The target is an HTH arsR-type domain-containing protein from Methanobacterium: MTVVLRELLGDSTKLSVLEELIERWGEPLTVDEIASISEVPVDVARDHLRELEAIGIVVASDEKYTLNKRDERAKALQILENEEYVRIAENSLKS

The starting design is a 76-residue minibinder: MSEAQKQQLVAIKLLEKNARIAAEQEELTPAQERVIKKIKELKEAVEKAVDDSELEELYKKLREVNSAFNEVFVLN

A model of the two together, with the target as the first chain:
Amino acid sequence: MTVVLRELLGDSTKLSVLEELIERWGEPLTVDEIASISEVPVDVARDHLRELEAIGIVVASDEKYTLNKRDERAKALQILENEEYVRIAENSLKS
Amino acid sequence: MSEAQKQQLVAIKLLEKNARIAAEQEELTPAQERVIKKIKELKEAVEKAVDDSELEELYKKLREVNSAFNEVFVLN
């Protein structure tokens, strides 16, 4: 798992959980799947997902979570993640 | 495969994955289909690249394709 936004936002388990949903724009995942992919303990992932749902950037349905595609903050995060991948590609040209 | 080539492919494959997810959820617009074609063409070109000069030119295309993806898949 790669946390591509860490240079901008710092390392945290909340960022690891959120970034898995950003990279899977619209794909619903269970807490267990998110915890496994992000390499975060299940109870920690669950708490983060509840917090993200509470502020509306993540939505829950049928015990699965997805990024809220209609939220302007979620759209901004998608663009930011894509820009970081492109920046990393540029940096590898300079090596 | 060079590190530059690998990192360009990482970025391209992310765009490709997200376009595929969008296609599974609803019918794509013609603008979205054109961007998917550009992603596929760019991916093939980066896979075939043999030197850094080619990768520098393809990086410019990656920036254009990334911007087009954001416009028609994310901001839309």

The site centers on the target helix that includes K75 through S92, along with a neighboring patch around E23. From the binder's first helix, V10, A11 and L14 gather around target Y85. From its third helix, Y59 lies against target V86, A89, E90 and L93, while N70, V74 and L75 meet target I79. All structures and binding outcomes here are computational estimates, and none has been measured.

Trial 1. Binder Q7, in the first helix, rests against target I88, A89 and S92. What happens when Q7L makes it hydrophobic?

Prediction: Computed binding is about the same, and the starting sequence remains the working design. L7 keeps target A89 and S92 but trades I88 for L93, plausibly an even exchange.

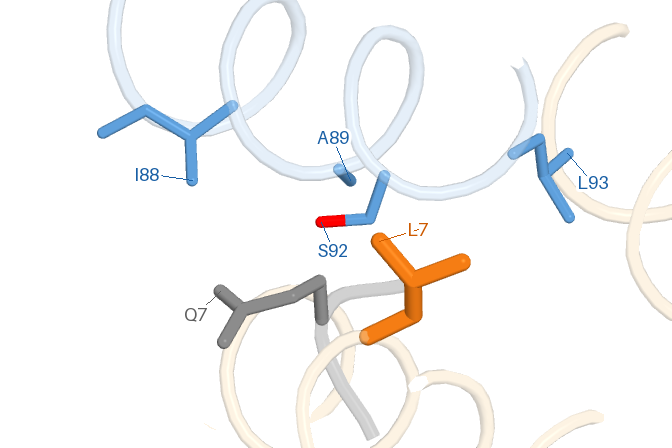
Q7L beside target I88, A89, S92 and L93, with the old side chain gray, the new one orange and target residues blue. Here and below, any dashes link polar atoms that lie close in one sampled model; the text follows the consensus of the predictions, so the two can differ.

Trial 2. Binder L15, also in the first helix, only grazes target N82. What does the larger aromatic side chain of L15Y do?

Prediction: The mutation is computed to be neutral and is not kept. Y15 finds no steady partner, and binder Y59 loses its packing against target A89 and E90. Position 15 seems too peripheral to make use of a ring.

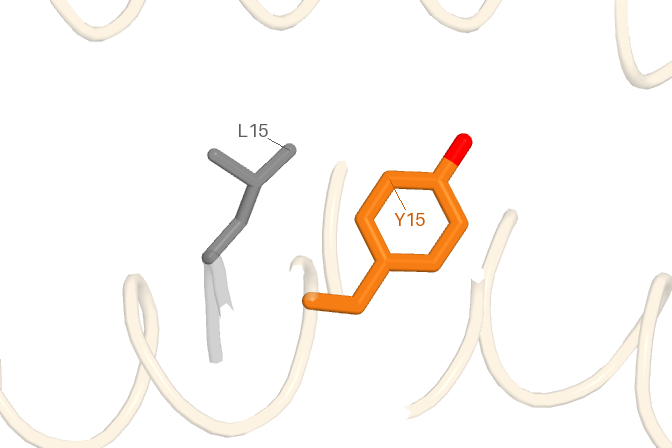
L15Y, with the old binder laid onto the new pose.

Trial 3. Binder L14 touches target E23 and Y85. Does it matter if L14I moves the side chain's branch closer to the backbone?

Prediction: The modelled complex is about as stable as before, so L14 stays. I14 holds target Y85 but lets go of E23, which forms a salt bridge with binder K17. These changes may offset each other.

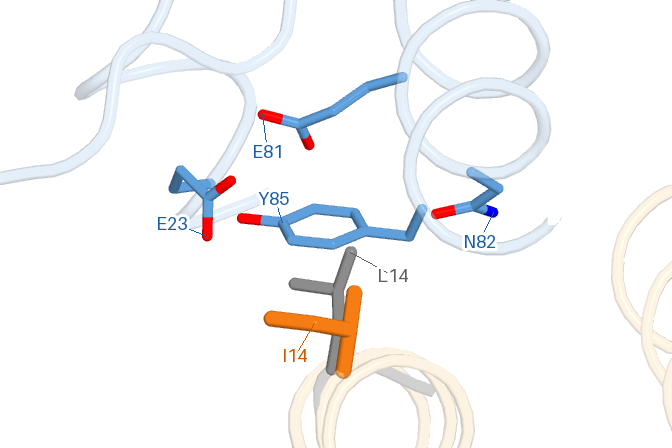
L14I with target E23, E81, N82 and Y85.

Trial 4. Binder Q7 still lies against target I88, A89 and S92. How does the longer, positively charged side chain of Q7R fare?

Prediction: Q7R is predicted to stabilize the complex and enters the working design. R7 contacts target A89 and N91. Elsewhere, binder K13 gains a hydrogen bond to target T2, and binder E24 comes near the like-charged target E27. Since leucine made no difference here, this partly polar surface may prefer a long side chain with a polar tip.

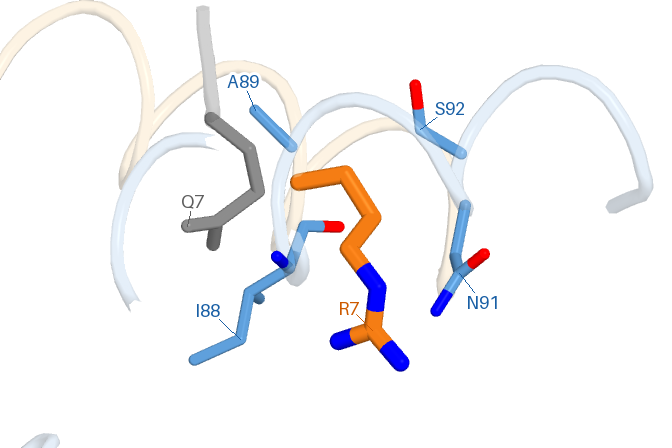
Q7R with target I88, A89, N91 and S92.

Trial 5. Binder N18, in the first helix, hydrogen-bonds to target N82. What follows when N18Q carries the same amide one carbon farther out?

Prediction: This is a poorer predicted binder, and N18 is retained. Q18 bonds to both target Q78 and N82, but the pose shifts. Binder A4 and A11 gain contacts, while binder V10, K13 and L14 lose target I88, T2 and N82, respectively. The longer side chain may fit only by displacing the helix, so an added hydrogen bond need not be a net gain.

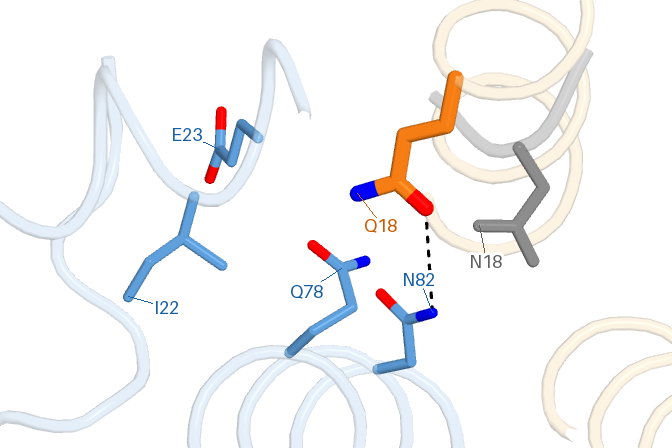
N18Q with target I22, E23, Q78 and N82.

Trial 6. In the working design, binder L14 sits against target N82 and Y85. What is the effect of making it polar with L14N?

Prediction: Computed binding is essentially unchanged, and the mutation is set aside. N14 still touches target Y85 and now hydrogen-bonds to N82. The pose shifts, bringing binder A4 and A11 onto the target and taking V10 off target I88. The new contacts may compensate for the lost packing.

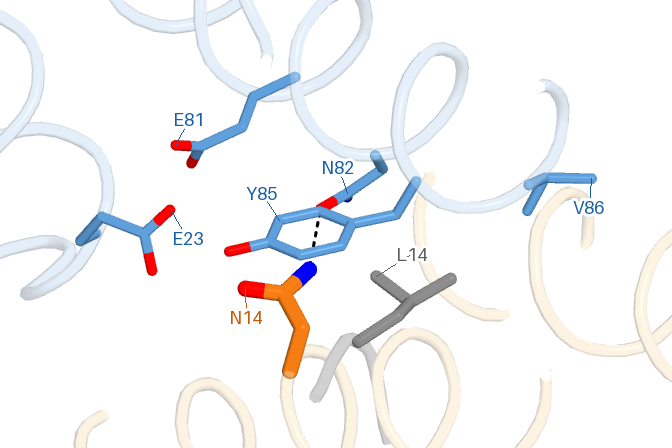
L14N with target E23, E81, N82, Y85 and V86.

Trial 7. Binder K13, in the first helix, donates a hydrogen bond to target T2. How does the complex respond to the charge reversal K13E?

Prediction: K13E is predicted to destabilize the complex, so lysine stays. E13 has no lasting contact, the pose shifts, and binder V10, L14 and K17 lose target I88, N82 and Q78, respectively. A similar shift costs little with L14N, so the penalty may come partly from adding negative charge near a glutamate-rich target.

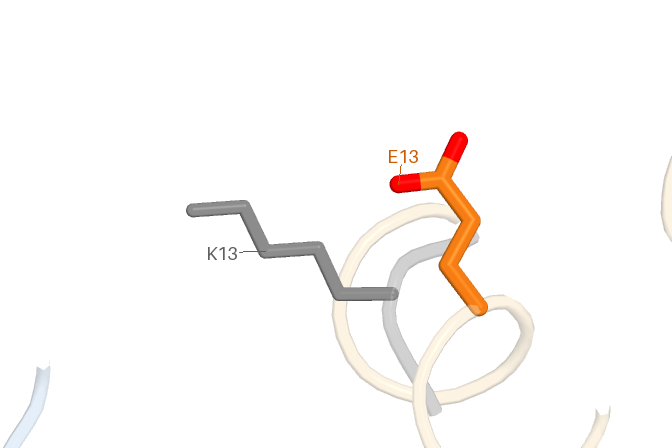
K13E, with the old binder superimposed on the new pose.

Trial 8. Binder E24, at the end of the first helix, lies close to target E27, which is also negative. What does the charge reversal E24R bring?

Prediction: The mutation is computed to be favorable and joins Q7R in the working design. Binder R24 lies against target E27 and hydrogen-bonds to the backbone of target R24 and W25. Relieving repulsion and gripping the backbone probably both help, apparently outweighing the loss of a salt bridge from binder R20 to target E23 and a hydrogen bond from binder N66 to target N82.

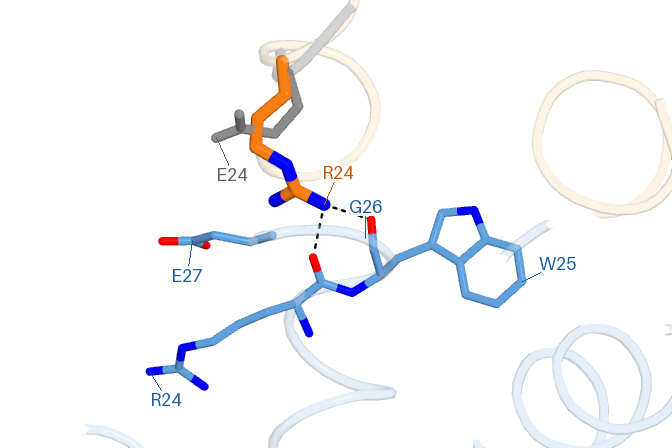
E24R with target R24, W25, G26 and E27.

Trial 9. Binder K13 now only brushes target T2 and Y85. Does K13R, which keeps the charge on a broader tip, change anything?

Prediction: It is neither a better nor a poorer predicted binder, and K13 remains. R13 skims the same residues, which suggests that its extra hydrogen-bond donors go unused.

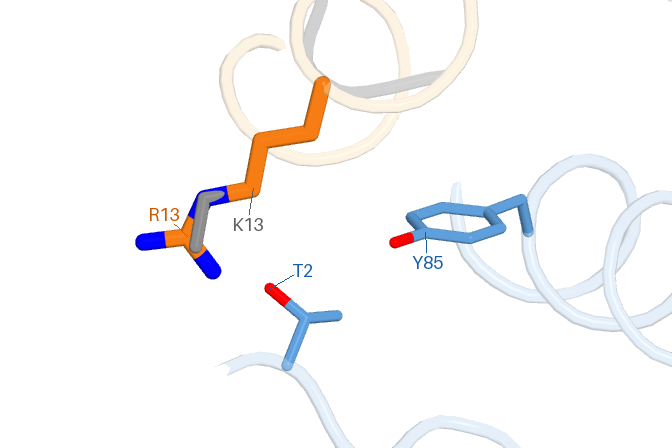
K13R with target T2 and Y85.

Trial 10. Binder L14 still contacts target N82 and Y85. How does L14N behave with E24R in place?

Prediction: Once more the computed effect is neutral, and leucine is kept. N14 hydrogen-bonds to target N82 and stays against Y85, while the pose shifts and binder K17 loses its bond to target Q78. Leucine, isoleucine and asparagine all reach target Y85, which may be what this position mainly needs.

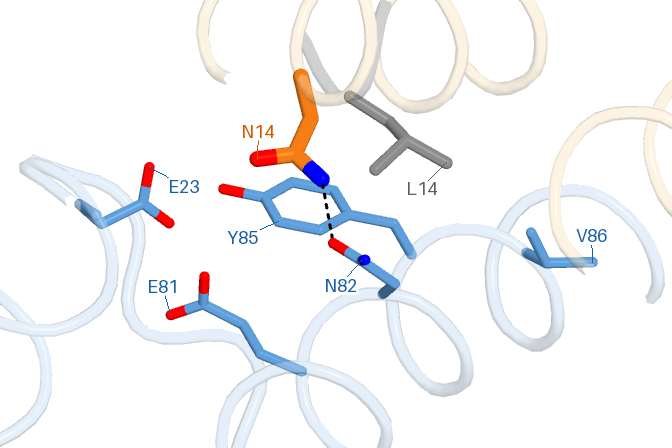
L14N in the design carrying E24R, with target E23, E81, N82, Y85 and V86.

Trial 11. Binder E26 sits in the loop after the first helix, without a steady target partner. What comes of reversing its charge with E26K?

Prediction: Modelled stability holds level, and the mutation is not adopted. K26 does not engage the target either, though binder R7 moves from target S92 to N91. Compared with E24R, this suggests that added positive charge needs a partner within reach.

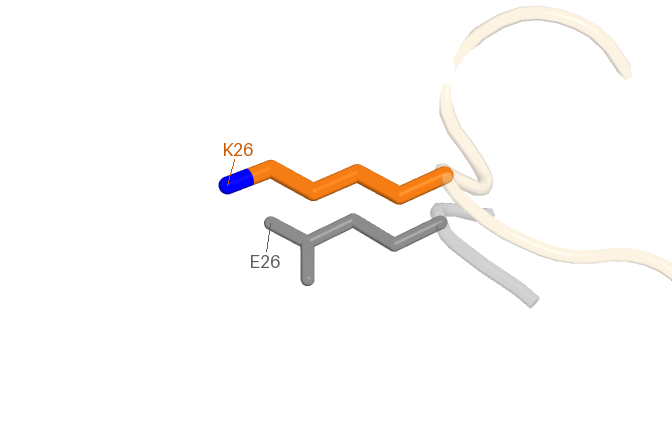
E26K in the binder loop.

Trial 12. Binder D52, in the third helix, makes glancing contact with target S95. What if D52E lengthens the acidic side chain?

Prediction: No real change in binding is expected, so D52 stays. E52 has no persistent contact. Binder R20 regains its salt bridge to target E23, and binder N66 its hydrogen bond to target N82, without evident benefit.

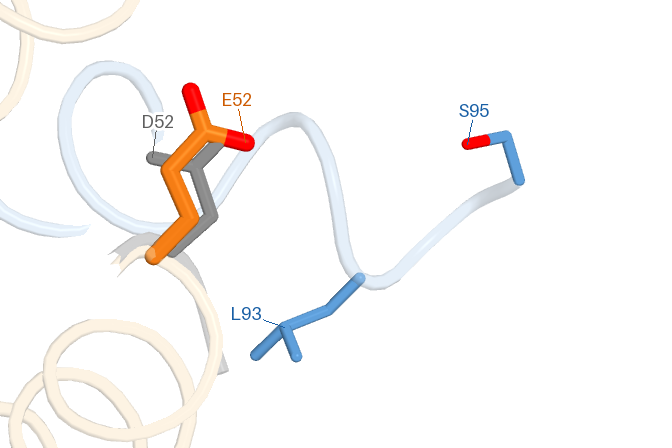
D52E with target L93 and S95.

Trial 13. Binder I21, in the first helix, leans on target W25. What happens when I21V trims it by one carbon?

Prediction: I21V is computed to be unfavorable, and the working design keeps isoleucine. V21 still touches target W25, and the changes around binder R7 and N66 also appear in neutral trials, so the contacts alone do not explain the result. Valine may simply cover the tryptophan ring less fully.

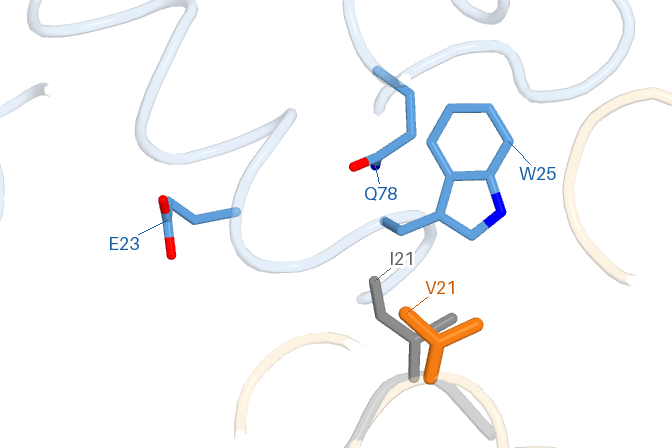
I21V with target E23, W25 and Q78.

Trial 14. Binder D52 lies just within reach of target S95. Does removing its charge with D52S make a difference?

Prediction: The variant is a comparable predicted binder and is not carried forward. Binder S52 makes no steady target contact. With both glutamate and serine tolerated, position 52 probably contributes little to the interface.

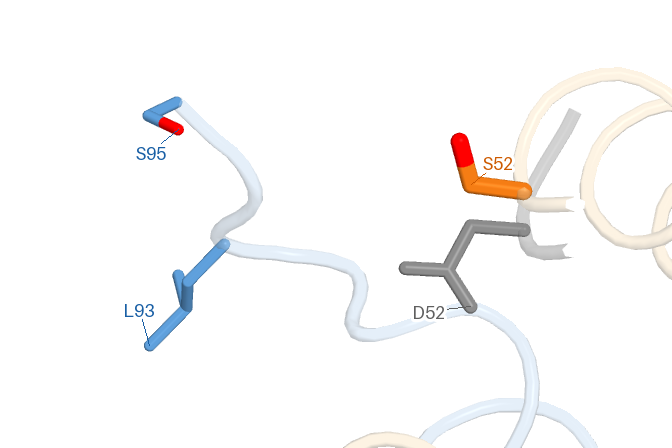
D52S with target L93 and S95.

Trial 15. Binder N70, in the third helix, rests on the hydrophobic target I79. How does the aromatic ring of N70F suit this spot?

Prediction: The ring is predicted to destabilize the complex, so N70 remains. F70 spreads across target Q78, I79 and N82, but binder L75 loses its hold on I79. The bulkier side chain may gain its contacts at the expense of a useful neighbor.

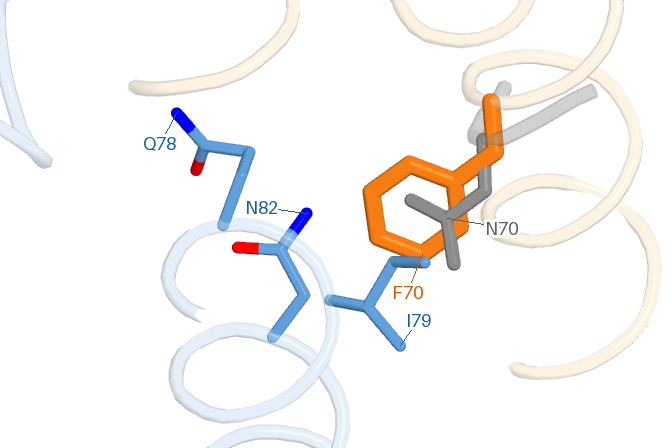
N70F with target Q78, I79 and N82.

Trial 16. Binder K13 is in faint contact with target T2 and Y85. What does the short, uncharged side chain of K13T do?

Prediction: Computed binding stays about level, and the working design is unchanged. T13 settles against target Y85, and binder R63 gains packing against target E90. Positive charge therefore seems dispensable at position 13 in this design, although negative charge was disfavored before E24R was added.

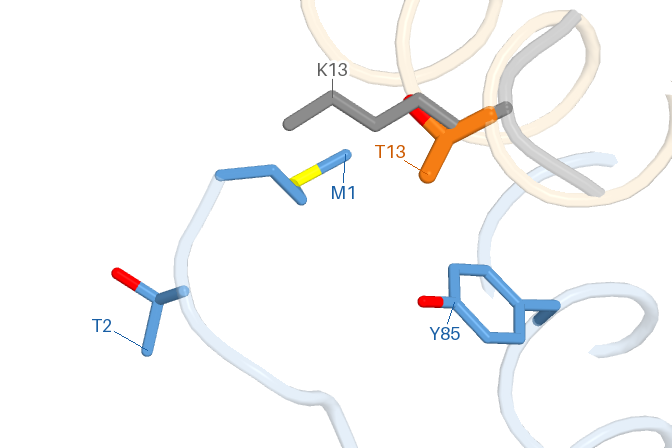
K13T with target M1, T2 and Y85.

The best design overall carries Q7R and E24R, and it is a far better predicted binder than the start, with a confidently modelled interface: MSEAQKRQLVAIKLLEKNARIAARQEELTPAQERVIKKIKELKEAVEKAVDDSELEELYKKLREVNSAFNEVFVLN

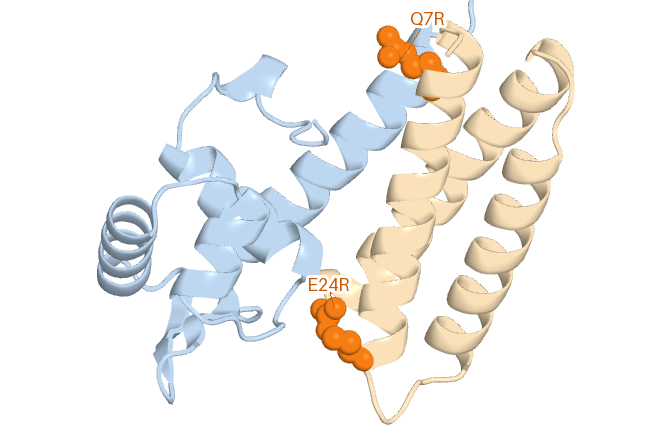
The final complex, with the target pale blue, the binder pale orange and the Q7R and E24R side chains as orange spheres.

For this target, the predictions favor an arginine toward each end of the binder's first helix. Binder R7 lies along target I88, A89 and S92 and hydrogen-bonds to S92, while binder R24 meets target E27 and the nearby backbone. Between them, the predictions favor the short amide of N18 facing target N82 and the full bulk of I21 against target W25. Binder V10 and L14 cover target Y85, with position 14 also accepting isoleucine or asparagine. Binder K17, which was not varied, bonds to target Q78, E81 and N82.

On the binder's third helix, the model places Y59 against target A89, E90 and L93, and L62, R63 and N66 around target V86, with R63 also forming salt bridges to target E83 and E90. Binder V74 meets target W25, K75 and Q78, while N70 and L75 share target I79. Of these binder positions only 70 was varied, and there the compact asparagine is preferred to phenylalanine.

The predictions argue against lengthening position 18, shrinking position 21, placing an acid at 13 or adding a bulky ring at 70. They show no gain from the mutations tried at 15, 26 and 52, where side chains scarcely reach the target.